The target was 6939_t:CDS:1, a protein from Glomeromycetes.

Target sequence: MESNIGIESNTNHELREYSHDDRERPPNEIWFYNRGEAYFELSNFAEGFPILAYLPISSTNKAMIDSTCQDKWPTSEHLFQAMKFRETRPDIAEKIRHCSSARDALNLSRLHPEFIDPTWHETKLEVMEWVVKQKFTQHKVLADILLATGDKILVEHTQFDKFWGDGGNGQGNNHLGKVLMRVRSSIREARM

Starting minibinder sequence: MTFTPAEIERNLDGIFRADDDDLDDLPFFQALAAAYEQEYGPNLEDPEYRYLLFVIARLEAQQ

In silico complex, binder last:
């Protein structure tokens, strides 16, 4: 597999031209999505930023717990996908934790749609915000990157996702971008 | 519809990563599968290609 030669070193200080549509990126926006391009670390699929978090198994412990009893989640994608099963099938959540990649974690989750928490569609936004907050508060380099984006609008720019991303044309809800901007504000406020 | 190899790979990655509820563009997915098969053959060991085929089959069953 070819390395990501030049992309990360070139993009540390500059925004890249978009590549998928003829719409020009507004100067007050940061578009992120693709591996090897600037700001991929904002994606749940970014590696190298494991999360320490408790994933309670008891139905009476539905709270998102950030530090009381810790398991290691290799990416925020592992943690996000495991949350689908925390109440219904904790053994599946544990298998997801041990997947060697974010891709495998997602694929394993897809093999068990019948065991996804029945409230998932109503709670997934809250879960994503908690997961993203853990990721960006546990890794100073990520917090610094997020703060360095200033007040720019963060956009998950993909034609394939209208809920988490912008749908490619800017009409999607961009909920992941909104979560990241809320977490950015929270981190900024905590450092004041 | 034509795709460079880099575009095939980026689109397969994007589809693989997407929330299942948002994957609804059957003609696009069919064109992408055809382009993949022309470029690489129907490589069923590639999990992203398998997932694309699964999405296509699911959408076809809903018609």
């Amino acid at each position: 597999m070819e390395s990501n030669i030049g992309i990360e070193s070139n993009t540390n200080h500059e925004l890249r031209e978009y590549s998928h549509d003829d719409r020009e990126r507004p100067p007050n926006e940061i578009w992120f999505y693709n591996r090897g391009e600037a700001y991929f670390e904002l994606s749940n699929f970014a590696e190298g930023f494991p999360i320490l978090a408790y994933l309670p198994i008891s139905s009476t412990n539905k709270a998102m717990i950030d530090s009381t009893c810790q398991d290691k989640w290799p990416t925020s994608e592992h943690l996000f996908q495991a949350m689908k099963f925390r109440e219904t099938r904790p053994d599946i959540a544990e298998k997801i934790r041990h997947c060697s990649s974010a891709r495998d974690a997602l694929n394993l989750s897809r093999l068990h749609p019948e065991f996804i928490d029945p409230t998932w569609h109503e709670t997934k936004l809250e879960v994503m915000e908690w997961v993203v907050k853990q990721k960006f508060t546990q890794h100073k380099v990520l917090a610094d990157i997020l703060l360095a984006t200033g007040d720019k609008i963060l956009v998950e720019h993909t034609q394939f996702d209208k809920f988490w991303g912008d749908g490619g044309n800017g009409q999607g809800n961009n909920h992941l971008g909104k979560v990241l901007m809320r977490v950015r504000s929270s981190i900024r406020e905590a450092r004041m | 519809m034509t795709f460079t190899p880099a575009e095939i790979e980026r689109n397969l990655d994007g589809i693989f990563r997407a929330d299942d509820d948002d994957l609804d563009d059957l003609p696009f997915f069919q064109a992408l599968a055809a382009a993949y098969e022309q470029e690489y053959g129907p490589n069923l060991e590639d999990p992203e290609y398998r997932y694309l085929l699964f999405v296509i089959a699911r959408l076809e069953a809903q018609q």

All structures, and the direction of every shift in binding, were predicted by computation and were not checked experimentally.

## Mutant 1: G14F+D21T

The binder's G14, in helix 1, hydrogen-bonded through its backbone to target Y33, while loop residue D21 grazed target H121. The mutant ranked far lower than its parent, the starting design. No reliable pose emerged. A phenyl ring may have been too bulky at position 14, although D21T could also have contributed.

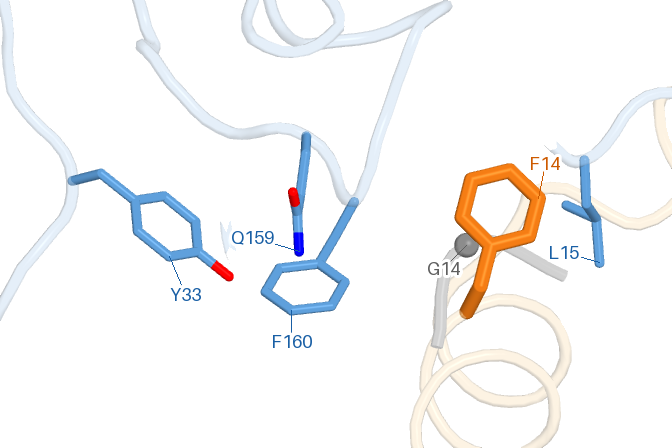
G14F near target Y33, Q159 and F160, with the old side chain gray, the new one orange and target residues blue. Each close-up shows one of several predicted models, with close polar atoms joined by dashes; a bond that most other predictions lack is treated as absent in the text.

## Mutant 2: R17E+Y51R

R17, in helix 1, lay against target Y33 and F45 and hydrogen-bonded to S43 and the Y33 backbone. The binder's Y51, in helix 3, packed against and hydrogen-bonded to target R110. This pair came out far behind in the prediction, with no dependable pose. Glutamate probably could not replace arginine's hydrogen bonds, and the new arginine may have repelled target R110.

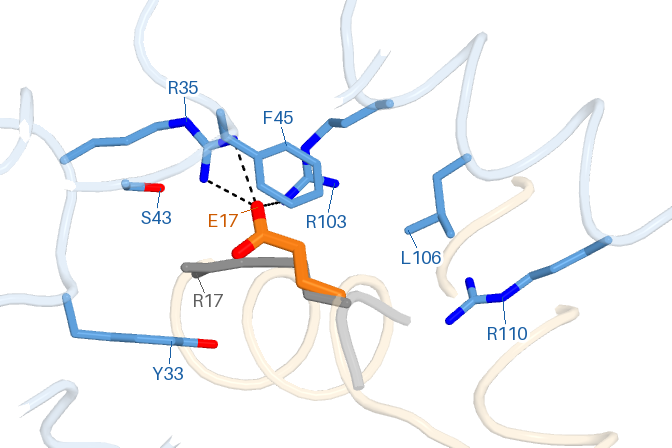
R17E with target Y33, R35, S43 and F45.

## Mutant 3: F16Y+D19P

F16, in helix 1, rested on target R103, L106 and N107, its backbone bonded to R110. The binder's loop residue D19 made a salt bridge with target K124 and a backbone hydrogen bond to D161. The mutant ranked lower. Tyrosine kept only the R103 and R110 contacts, proline merely leaned on D161, and the binder's R17 lost target S43. Either the added hydroxyl or proline's lack of charge and backbone NH could have been responsible.

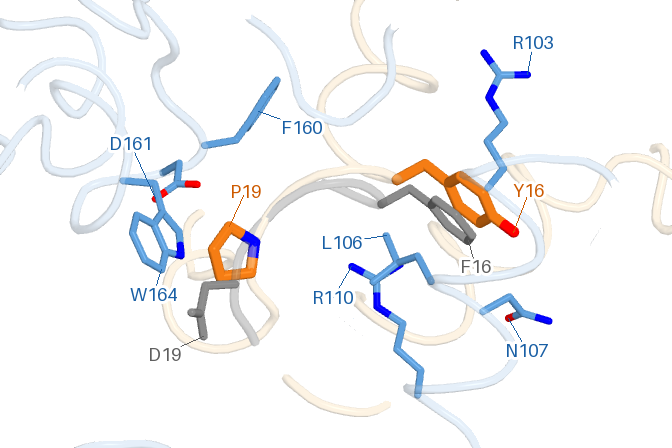
F16Y and D19P with target R103, L106, N107, R110 and D161.

## Mutant 4: N11F+R17W

In helix 1, N11 touched target F160, and R17 engaged target Y33, S43 and F45. The prediction placed this mutant behind the parent. F11 packed on target Y18 and F160, and W17 on F45, E77, A102, R103 and L106. However, arginine's hydrogen bonds vanished, along with the binder's D13 bridge to target R35 and G14 bond to target Y33. The added packing apparently did not repay these polar losses.

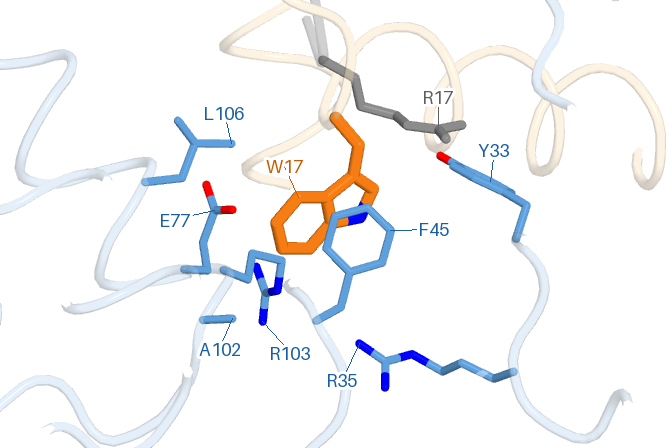
R17W with target Y33, F45, E77, A102, R103 and L106.

## Mutant 5: G14A

G14 contacted target Y33 through its backbone alone. With alanine, the design ranked about level, and the parent was retained. The hydrogen bond survived and the methyl group met target Y33 and F160, suggesting room for a small side chain but little reward.

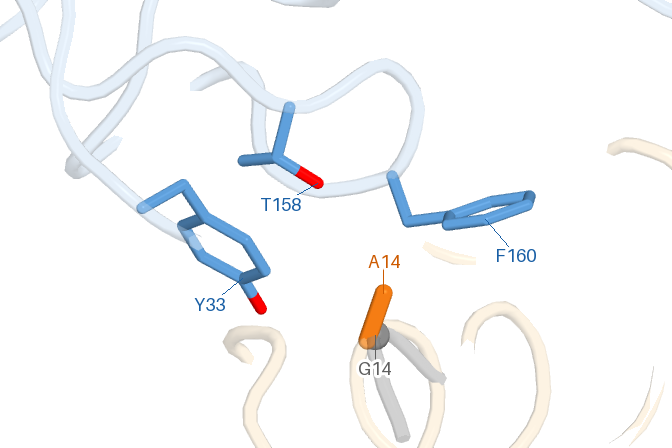
G14A with target Y33, T158 and F160.

## Mutant 6: R10Y+Y51F

R10, in helix 1, lay against target N34, and Y51 hydrogen-bonded to target R110. The mutant came out behind. Y10 packed on target F160 instead, and F51, lacking a hydroxyl, kept only its packing on R110. The binder's D13, G14 and F29 also lost contacts with target R35, Y33 and F160, respectively, so the cost may have been spread across the interface.

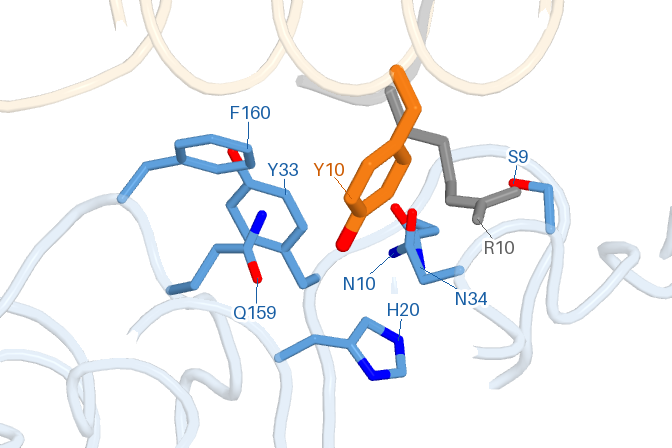
R10Y with target Y33, N34, Q159 and F160.

## Mutant 7: F16Q+R17I

These helix 1 neighbours covered adjoining surfaces: F16 met target R103, L106 and N107, and R17 met target Y33, S43 and F45. Replacing both gave a lower rank. The pose was uncertain, plausibly because an aromatic ring and a hydrogen-bonding side chain were removed together.

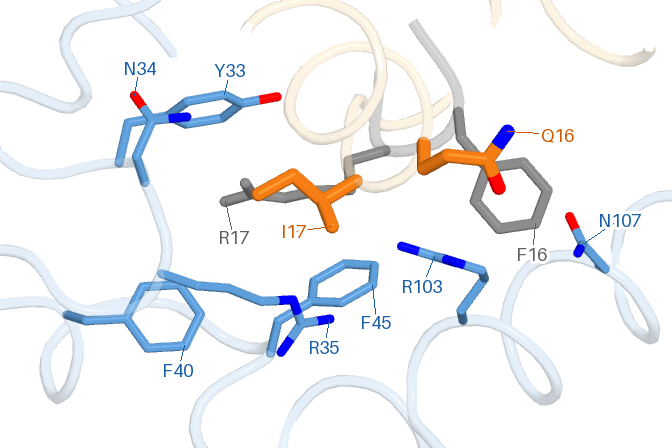
F16Q and R17I with target Y33, F45, R103 and N107.

## Mutant 8: D20E

The binder's loop residue D20 formed a salt bridge with target R110. Glutamate ranked lower. Despite its identical charge, it held no stable target contact, suggesting that the extra methylene misplaced the carboxylate.

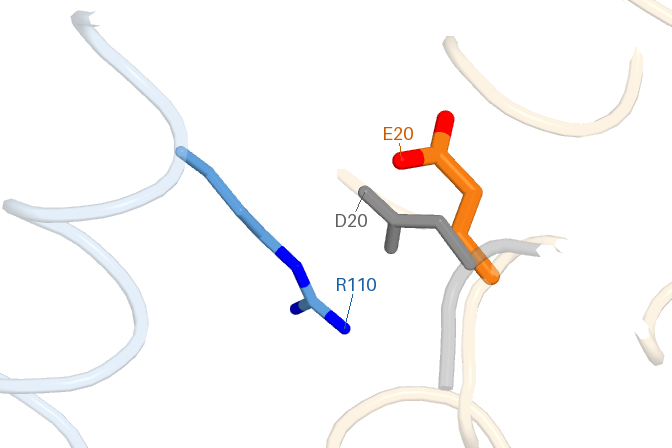
D20E with target R110.

## Mutant 9: R10H+G14D

In the parent, R10 touched target N34 and the G14 backbone bonded to target Y33. This combination fell behind in the prediction. D14 hydrogen-bonded to Y33 and packed on it and target F160, but H10 scarcely reached N34, and the binder's D13 lost its bridge to target R35. Histidine's shorter reach or a carboxylate confined between aromatic rings may have outweighed the new contacts.

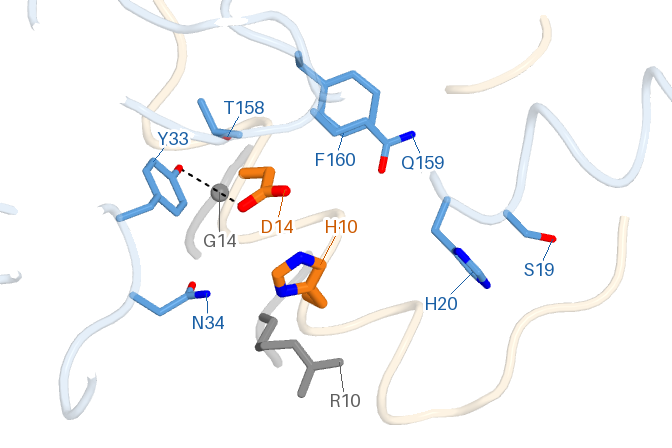
R10H and G14D with target Y33, N34 and F160.

## Mutant 10: D19W+E48Q

D19 paired with target K124 and bonded through its backbone to D161, while E48, in helix 3, packed and formed a salt bridge with target R103. The mutant ranked far lower. No convincing pose was found. Both changes removed a charge, but fitting tryptophan into the binder's loop may have been the greater difficulty.

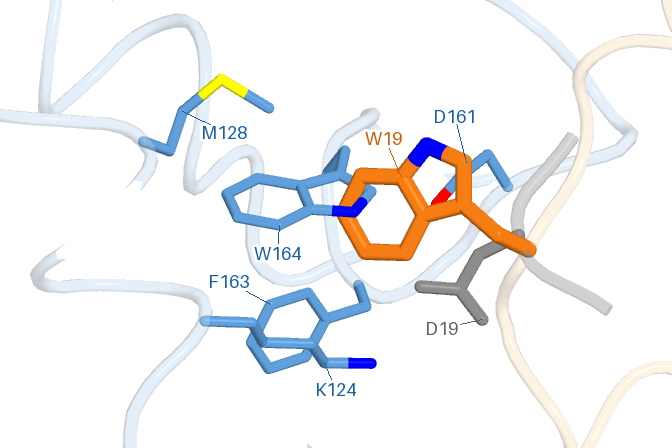
D19W laid onto the parent's pose, with target K124, M128, D161, F163 and W164.

## Mutant 11: F16M

The ring of F16 sat against target R103, L106 and N107. Methionine alone put the design far behind in the prediction, without a trustworthy pose. Hydrophobicity thus seemed insufficient: together with the tyrosine and glutamine mutants, this suggested a preference for a flat, unsubstituted ring.

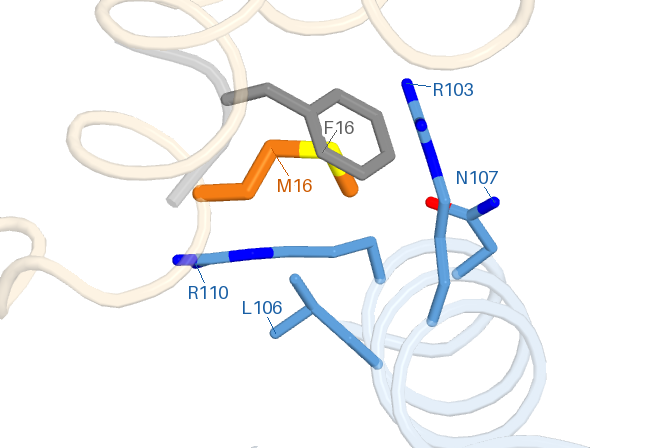
F16M with target R103, L106, N107 and R110.

## Mutant 12: P47S+E48A

In helix 3, P47 had no persistent target contact, and E48 was salt-bridged to target R103. The mutant ranked higher and became the parent. S47 brushed target R103 and N107, and A48 only skimmed R103. The binder's D13 gained packing on target R35, while R17 lost its bond to target S43. These contacts did not explain the gain, but showed that the E48 bridge was dispensable here.

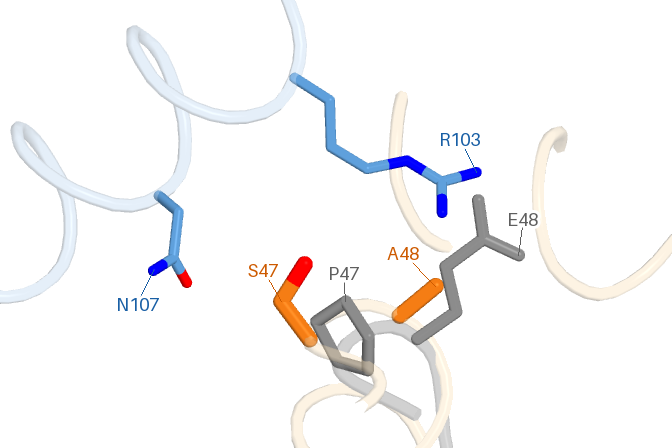
P47S and E48A with target R103 and N107.

## Mutant 13: D19N+D46Q

In the new parent, D19 bonded through its backbone to target D161 and packed on W164, while loop residue D46 formed a salt bridge with target R103. The amide pair came out behind. N19 preserved both contacts, whereas Q46 hardly touched R103. The lost bridge was a likely cause, though the charge at position 19 may also have mattered.

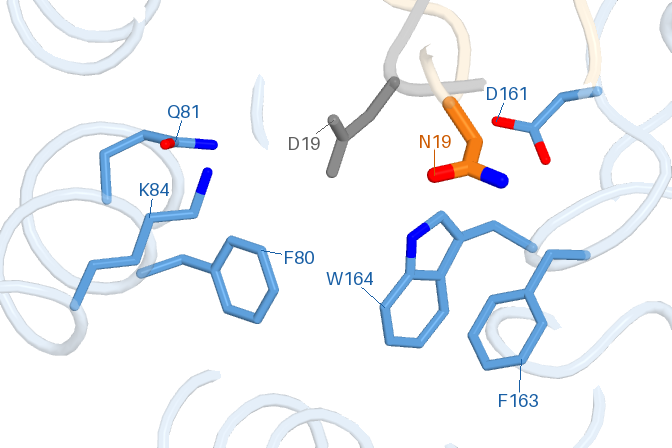
D19N with target K84, D161, F163 and W164.

## Mutant 14: F54E

F54, in helix 3, made no lasting contact with the target. Glutamate ranked higher and was carried forward. It made no lasting contact either, leaving the gain unexplained; an effect on the binder's own fold or net charge was possible.

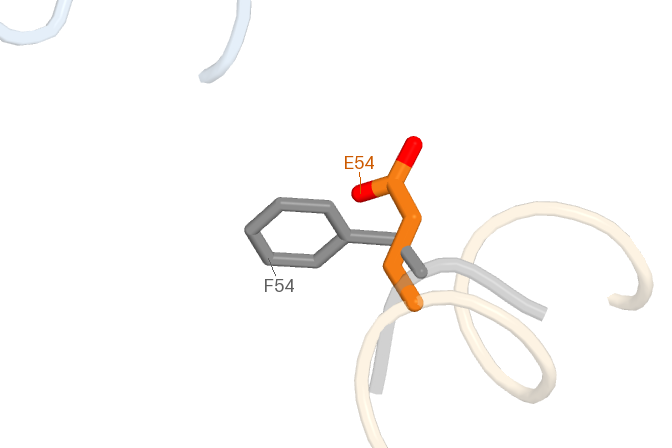
F54E, with no target residue near enough to be drawn.

## Mutant 15: I15V+D25N

I15, in helix 1, packed on target F160, and D25, in helix 2, had no regular target partner. The mutant came out ahead in the prediction and was kept. V15 still met F160, while N25 hydrogen-bonded to the side chain and backbone of target Q159. The pose shifted: the binder's A18, D19 and D20 gained contacts with target D161, R110 and F160, respectively, while N11 and L23 left F160 and D13 lost a bridge to target R103. Asparagine's ability to donate hydrogen bonds may have helped, but neither change was tested alone.

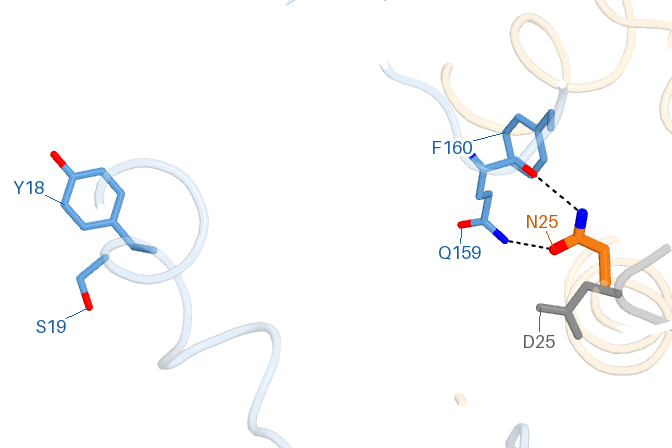
D25N with target Y18, S19, Q159 and F160.

## What the predictions favored

The best design carried I15V+D25N+P47S+E48A+F54E and ranked far higher than the start, with a confidently modelled interface.

Final sequence: MTFTPAEIERNLDGVFRADDDDLDNLPFFQALAAAYEQEYGPNLEDSAYRYLLEVIARLEAQQ

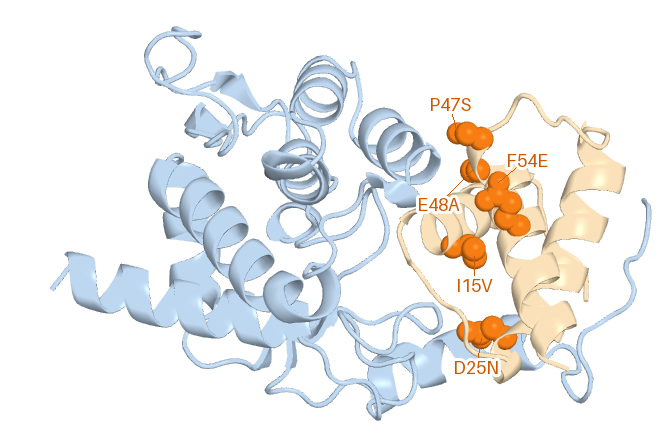
The final complex, with the target pale blue, the binder pale orange and side chains differing from the start as orange spheres.

The predictions favored phenylalanine at binder position 16, against target R103, L106 and N107, and a small residue at 14, beside target Y33. Target F160 was met by the binder's nonpolar V15, A18, F28 and F29. Aspartate outranked glutamate at binder position 20.

Support for the other polar positions came from paired changes or modelled contacts alone. The binder's R10 met target N34, R17 met target Y33 and F45, N25 bonded to target Q159, and Y51 bonded to target R110. Binder aspartates 13, 19, 22 and 46 paired with target R35, R110, K162 and R103, respectively.

The favored design also had small residues at binder positions 47 and 48 and glutamate at 54. The predictions argued against replacing F16, lengthening D20 and, less certainly, adding bulk at 14 or 19 or trading the polar contacts of R17 and Y51 for packing alone.